Designing a minibinder for a Peptidase M15A domain

A binder at this site must cover a chemically mixed surface. Nonpolar side chains lie beside acidic loops and a strand whose backbone offers hydrogen bonds. Burying the nonpolar groups is generally favorable, but each polar group stripped of water needs a new partner.

The target is a Peptidase M15A C-terminal domain-containing protein from Rhodobacterales: MFTLCQSDTAAEQGIYNLPHDADVVENLTRLCRQVLQPAIDHFDLPLFVTSGYRCPTLNTEIGGLPDSQHLRGEAADIMMGGIANDTLALWIIENTDFDELILEKFDPRCGEYGWVHVSCVAAGNRKKVSTFDGDTFHDGFHYFDLAGK

The starting design is a 92-residue minibinder: MRRFRLGRNGNWFRVELRSPEDGEYYYLLLARSYDPDRGYFASLSQEPSEGIYANLIERKTREEVLRYFEEEHPHLAPLVAEAFDRFLREAR

Co-folded model of the target and the binder:
């Protein structure tokens, strides 16, 4: 069973969330090798995956975008136990060959609130960085006051 | 790998458990939260790989973590309690 395919929602809804496509397995392996493992090696902290591969049924059930990189095994939503998500995000931005990173719902008052969305593709990684404040995606890395959001 | 590993800064502890009920191997991760109000993370898996974890539980106290294991994995619970005590001793 692949750790990057685990989902509480899939278990609760009886959704089979394991990839049938060898390309998805290759994408998950690349994401681990190029992004996740380097972060683990650097911080020496456990990396938690809250969402990784999503089959189409699961993606729809959780309200994911129809063109989500999660559908292809190219992305994971992560955090690390013991550091704030902005610290994790900034290290990944500076040190890995990633395609897209989104700092999602980061609250500077609670550094483990929210998550880091990160992706990796076989060729042409864009190193695109965005911030999601809970309502709007903003280009680049930004801090927002999330009071009331 | 020996039977356990402790993170360099004492924030996490990983140990292999052998169930007395079925003889199967389980891999327990215990970790401290960044936020002191969130307490501890625990993850139990039959996958031997390290570093990446899912199916997390989060509880504020050692006793609440152990209660989860007493309810969900009663045959492992004494081993989890021993592991947790070792984690707290080694992570001081």
């Amino acid at each position: 069973m692949f750790t990057l395919c685990q989902s509480d929602t899939a278990a609760e809804q009886g959704i089979y969330n394991l990839p049938h496509d060898a390309d998805v397995v290759e994408n998950l392996t690349r994401l681990c090798r190029q992004v996740l493992q380097p972060a683990i090696d650097h911080f020496d902290l456990p990396l938690f995956v809250t969402s990784g591969y999503r089959c189409p049924t699961l993606n729809t059930e959780i309200g994911g975008l129809p063109d989500s990189q999660h559908l292809r095994g190219e992305a994971a939503d992560i955090m690390m136990g013991g550091i704030a998500n902005d610290t994790l995000a900034l290290w990944i931005i500076e040190n890995t060959d990633f395609d897209e990173l989104i700092l999602e719902k980061f609250d500077p008052r609670c550094g483990e609130y929210g998550w880091v969305h990160v992706s990796c593709v076989a060729a042409g990684n864009r190193k695109k960085v965005s911030t999601f404040d809970g309502d709007t995606f903003h280009d680049g890395f930004h801090y927002f006051d999330l009071a009331g959001k | 790998m020996r039977r356990f590993r402790l993170g360099r800064n004492g924030n996490w502890f990983r140990v292999e458990l052998r169930s007395p009920e079925d003889g199967e191997y389980y891999y327990l991760l215990l970790a401290r939260s960044y936020d002191p109000d969130r307490g501890y993370f625990a993850s139990l898996s039959q996958e031997p790989s390290e570093g990446i974890y899912a199916n997390l539980i989060e509880r504020k106290t050692r006793e609440e973590v152990l209660r989860y294991f007493e309810e969900e994995h009663p045959h492992l619970a004494p081993l989890v309690a021993e592991a947790f005590d070792r984690f707290l001793r080694e992570a001081r």

Every structure and binding outcome here is a computational prediction, and none is measured. Substitutions are always in the binder, and each mutant is built from and compared with the template, the best design so far.

What does Y53I do in a binder loop that runs along the target's strand?

Result: The mutant is predicted to bind far worse. Binder Y53 rests on target P46 and F48, and its backbone hydrogen-bonds to that of target L47 and V49. With isoleucine, the binder cannot be placed reliably. A branched side chain may be a poor replacement for a flat ring lying against proline and phenylalanine.

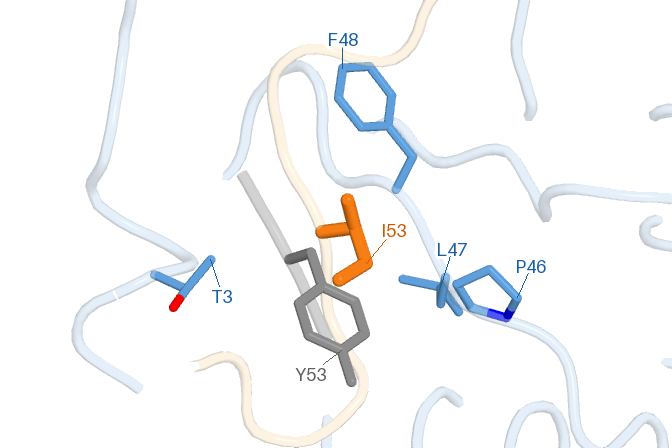
Y53I near target T3, P46, L47 and F48, with the old side chain gray, the new one orange and target residues blue. Here and below, any dashes link polar atoms that lie close in one sampled model; the text follows the consensus of the predictions, so the two can differ.

How does G51S fare in the same loop?

Result: Predicted binding is much worse. Binder G51 makes a backbone hydrogen bond with target L47, while the mutant has no dependable bound arrangement. Glycine fits tight spaces and unusual backbone angles, so even serine may crowd or reshape the loop.

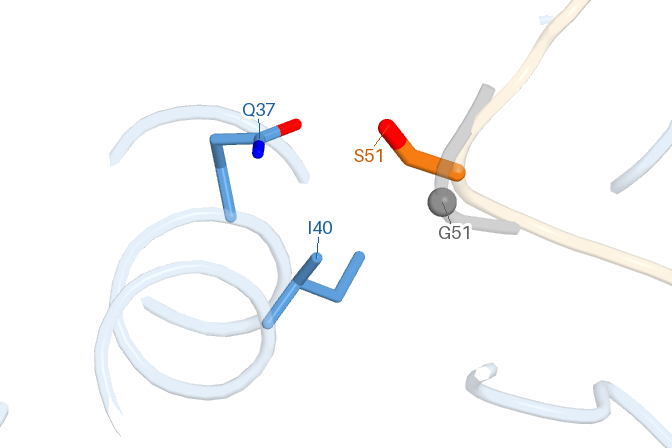
G51S beside target Q37 and I40.

What follows from F4Y/L56M, in the first strand and a loop?

Result: This pair is predicted to bind better and becomes the template. Binder position 4 has no steady target contact before or after, and M56 lies against target F48 as leucine does. Binder R38 loses its salt bridge to target E112. Flexible methionine might fit the ring more comfortably, but the contacts do not explain the gain, and neither substitution is tested alone.

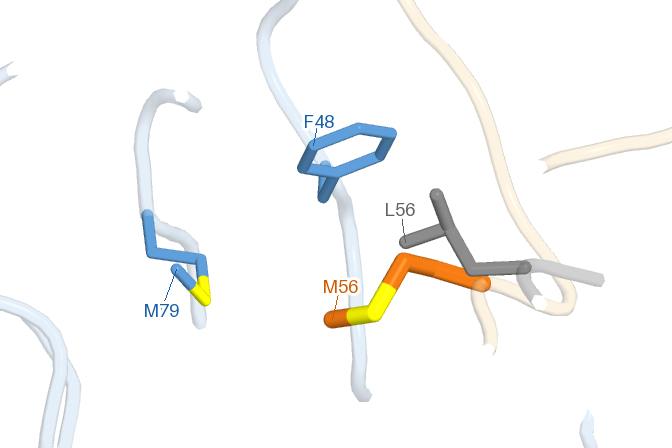
L56M with target F48 and M79.

What about W12K/R32I/E47Y, spread over the second strand, the third strand and a loop?

Result: The combination is predicted to bind far worse, and its placement is uncertain. In the template, W12 covers target D44, L45 and P46 and hydrogen-bonds to the backbone of that aspartate. Binder R32 grazes target G81 and G82, while binder E47 touches target F2 and hydrogen-bonds to target T3. Losing the broad indole ring is a plausible cause, though the other substitutions may contribute.

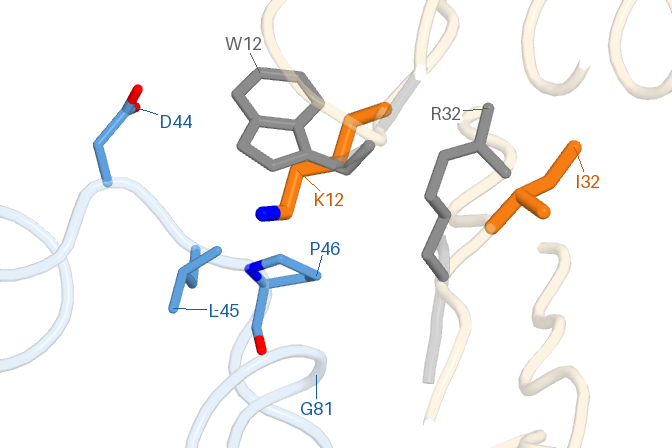
W12K and R32I overlaid on the template's pose, near target D44, L45, P46 and G81.

How does the binder respond to E21V/Y25T/A54V?

Result: It is predicted to bind better, and all three substitutions are carried forward. Binder positions 21, in a loop, and 25, in the third strand, make no lasting target contact in either form. At loop position 54, alanine touches target Q6, and valine also reaches target T3. Elsewhere, binder N11 meets target L45, binder Y34 gains a hydrogen bond to the backbone of target G111, and binder E47 leaves target F2. Valine may fill spare room, but its share is not isolated.

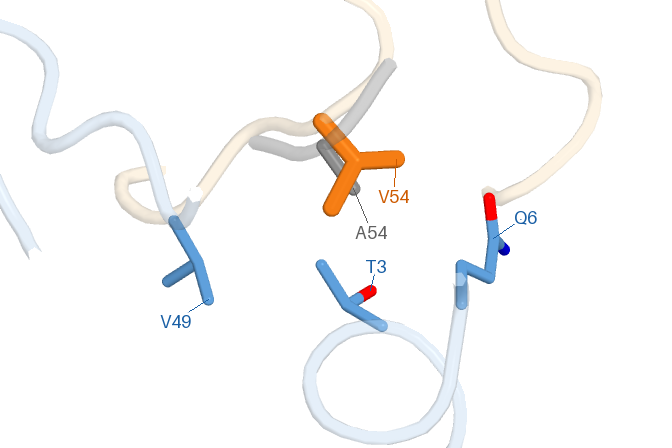
A54V among target T3, Q6 and V49.

What happens with F41T/I52R/V54F, in the fourth strand and a loop?

Result: Modelled binding is far worse, and no convincing complex emerges. In the template, F41 contacts target F48, M79, G81 and E112. Binder I52 sits against target L36, I40 and L47, and binder V54 against target T3 and Q6. The mutant removes a ring, brings charge to a nonpolar patch and adds bulk, any of which could be costly.

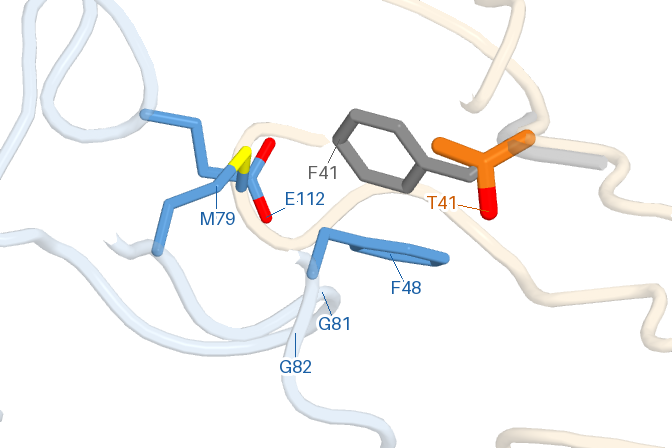
F41T overlaid on the template's pose, with target F48, M79, G81, G82 and E112.

What does I52R do by itself?

Result: It too is predicted to bind far worse. Isoleucine nestles among target L36, I40 and L47, whereas the arginine mutant finds no reliable position. These hydrocarbon side chains probably cannot compensate for taking a charged group out of water. This substitution could account for the preceding loss, although that does not clear its companions.

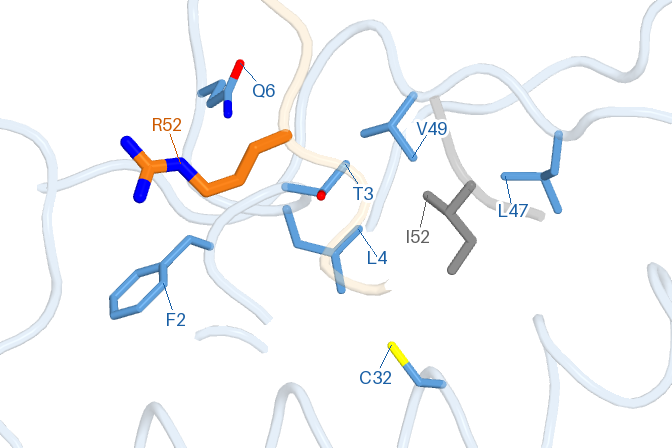
I52R overlaid on the template's pose, near target T3, C32, L47 and V49.

Does M56V alter the picture?

Result: Predicted binding is about the same, and the template keeps methionine. Either loop residue leans on target F48, although binder Y34 no longer packs against target G111 in the mutant. Since leucine, methionine and valine all reach the same ring, this position appears tolerant of different nonpolar shapes.

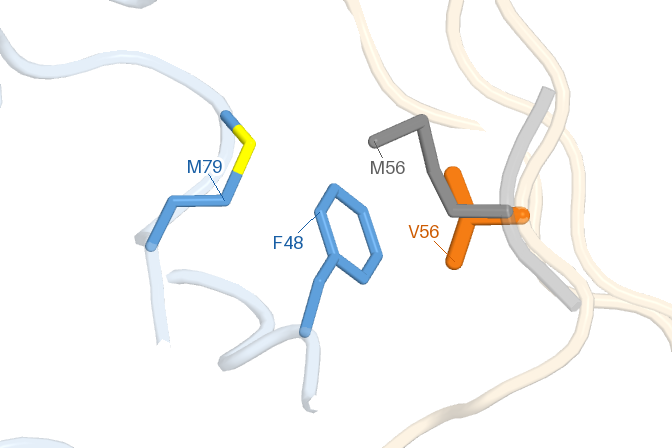
M56V next to target F48 and M79.

What comes of Y34A/F41R, in a loop and the fourth strand?

Result: The pair is predicted to bind much worse. Binder A34 retains contact with target G82 and I83 and a backbone hydrogen bond to target E112, but lacks tyrosine's packing against target G111 and E112 and its hydrogen bond to that glycine. Binder R41 still touches target F48, M79 and E112, leaves target G81, and adds hydrogen bonds to the backbone of target M80 and E112 plus a salt bridge to the latter. Binder N11 loses target L45, and binder S33 its hydrogen bond to target E112. The new polar bonds apparently cannot repay what is lost.

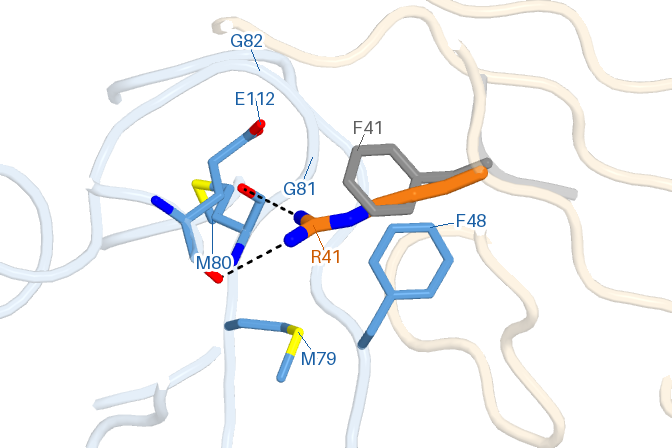
F41R with target F48, M79, M80, G81, G82 and E112.

How does Y34R fare as a single substitution?

Result: Far worse binding is predicted. Tyrosine spans target G82, I83, G111 and E112, while arginine only brushes target F43, L45, G82 and I83 and loses the hydrogen bonds. Binder W12 also slips off target L45, binder F41 off target M79, and binder S33 stops bonding to target E112. The ring seems to brace the surrounding interface in a way that a positive charge does not, despite the nearby glutamate.

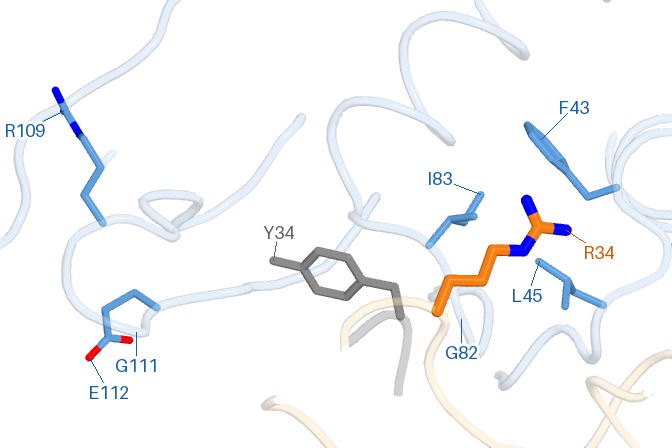
Y34R among target F43, L45, G82, I83, G111 and E112.

What is the effect of the adjacent loop substitutions Y53Q/V54I?

Result: This mutant is predicted to bind far worse. It has no trustworthy pose to compare with the template, where Y53 covers target P46 and F48 and V54 meets target T3 and Q6. As with Y53I, removing the aromatic ring is a likely cause, though extra bulk at position 54 may also matter.

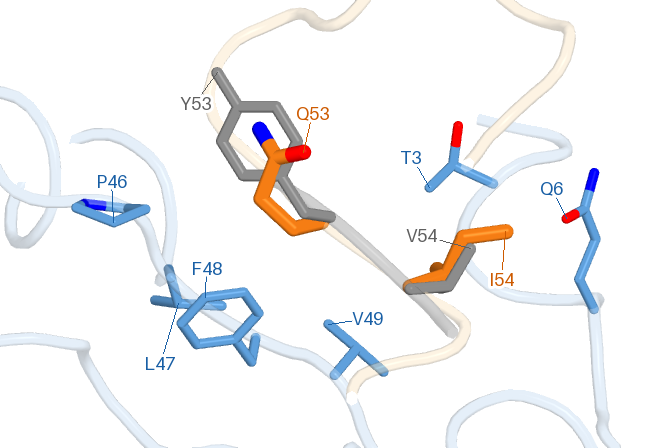
Y53Q and V54I beside target T3, Q6, P46, L47, F48 and V49.

What does E58Q do in the fifth strand?

Result: The mutant is predicted to bind better and takes over as the template. Binder E58 holds a negative charge close to target E112. Glutamine is similar in size but neutral, and makes only glancing contact there. The gain therefore probably comes from relieving repulsion.

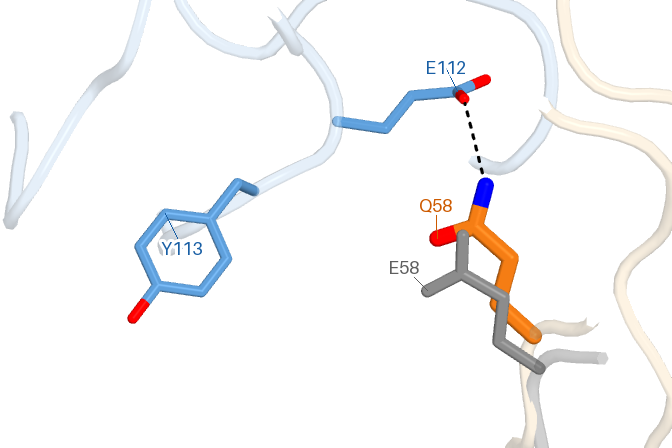
E58Q near target E112 and Y113.

How do the loop substitutions R8N/E47N/G51M work out?

Result: Together they are predicted to bind much worse. Binder N8 keeps arginine's contacts with target D44 and adds a hydrogen bond. Binder position 47 goes from skimming target T3 and Q6 to skimming only the former. Binder M51 keeps the backbone bond to target L47 and now presses on target I40 and P46. Elsewhere, binder R38 gains a salt bridge to target E112 and binder M56 reaches target M79, but binder N11 and A31 lose target L45 and P46, and binder Y34 loses its hydrogen bond to target G111. Bulk at position 51 may shift the binder, in line with G51S.

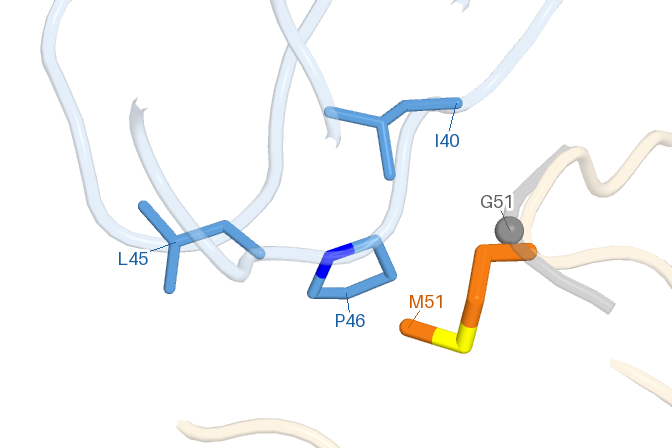
G51M with target I40, L45 and P46.

What about R8K/G51V/I52Y, also in loops?

Result: The prediction is for far worse binding. Binder K8 preserves the contacts with target D44. Binder V51 meets target I40 but gives up the backbone bond to target L47, while binder Y52 adds target C32 to the patch that isoleucine covers. Binder N11 and A31 lose their packing, and binder S49 its hydrogen bond to target T3. The larger side chains may pry the loop from the target's strand, though their effects cannot be separated.

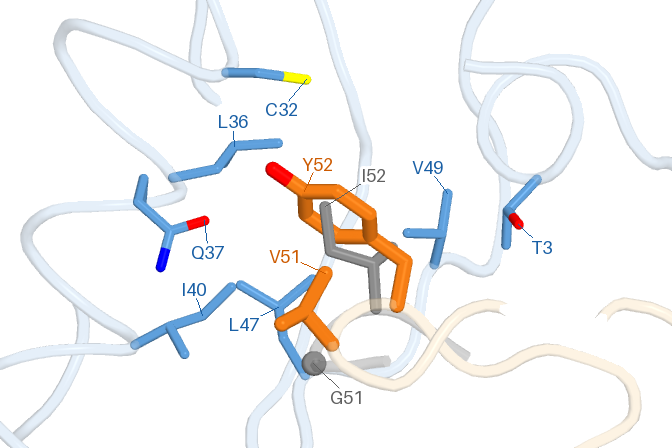
I52Y and G51V among target T3, C32, L36, I40, L47 and V49.

Where does R8E/Y34R lead?

Result: It is predicted to bind far worse. Binder E8 retains the backbone hydrogen bond to target D44 but no longer packs against it, and brings a like charge nearby. Binder R34 trades tyrosine's broad contact for faint touches on target L45, G82 and I83. Binder N9 gains a bond to the backbone of target D44 and binder R38 meets target E112, while binder N11 and F41 lose target L45 and E112 respectively. Y34R is damaging alone, so the cost of R8E remains unclear.

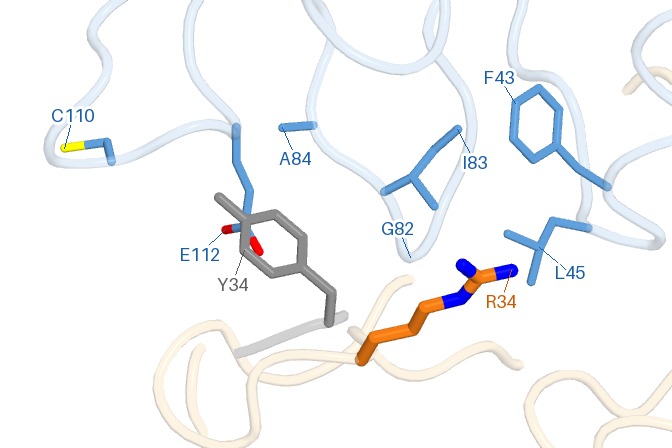
Y34R near target L45, G82, I83, A84, C110 and E112.

What happens with L29A/S33A/Y34R, in the third strand and the following loop?

Result: Computed binding is much worse. Binder L29 lies on target P46 and F48, which alanine no longer holds, and S33A removes a hydroxyl that bonds to target E112. Here binder R34 keeps target G82 and I83 and the backbone bond to target E112, but loses tyrosine's other contacts. Binder A31, D35 and R38 gain contacts as binder N11, S49 and I52 lose some. The interface seems to rearrange without replacing what the original side chains supply.

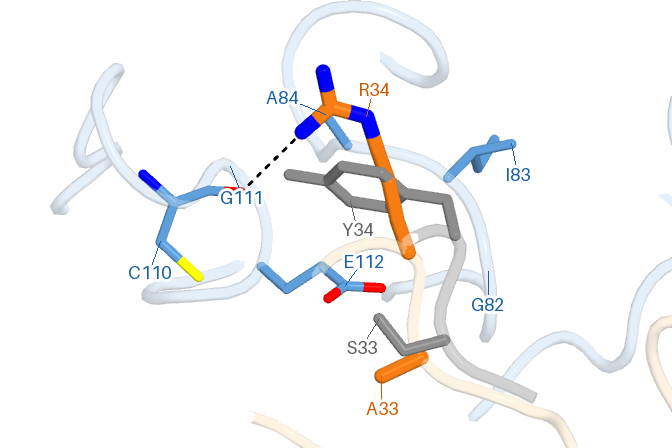
Y34R and S33A with target G82, I83, A84, C110, G111 and E112.

How does L29H/E47Q/N55I fare?

Result: The mutant is predicted to bind far worse and has no well-defined placement. In the template, loop residue E47 only grazes target T3 and Q6, and binder N55, also in a loop, scarcely reaches target D8. Suspicion thus falls on polar histidine replacing leucine against target P46 and F48, although no mutant isolates it.

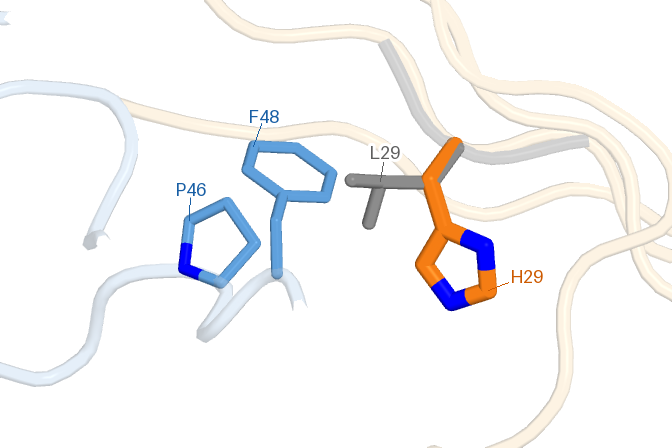
L29H overlaid on the template's pose, beside target P46 and F48.

The best design overall carries F4Y/E21V/Y25T/A54V/L56M/E58Q and is predicted to bind far better than the start, with a confidently modelled interface.

Its sequence is: MRRYRLGRNGNWFRVELRSPVDGETYYLLLARSYDPDRGYFASLSQEPSEGIYVNMIQRKTREEVLRYFEEEHPHLAPLVAEAFDRFLREAR

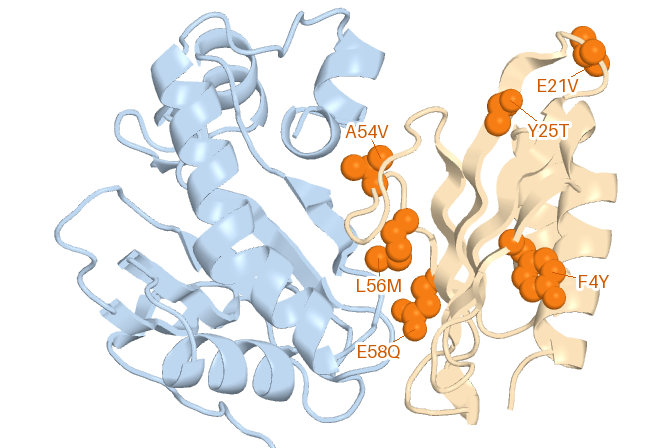
The whole final complex, with the target pale blue, the binder pale orange and side chains that differ from the start as orange spheres.

What does this target want from a binder? The predictions favor a loop that pairs its backbone with target L47 and V49. In that binder loop they favor glycine at 51, a nonpolar isoleucine at 52 against target L36 and I40, and an aromatic tyrosine at 53 over target P46 and F48. They also favor binder Y34, bridging the target loops around G82 and G111. Single substitutions support each of these choices.

Combined substitutions suggest, less firmly, keeping the binder's aromatic W12 and F41, its nonpolar L29, the hydroxyl of S33 and a valine at 54. Binder position 56 accepts methionine or valine, and position 58 does better with a neutral amide than an acid near target E112. The predictions argue against adding a side chain at 51, putting charge into the patch around 52, or trading interface rings for small or charged residues, even when a new salt bridge appears.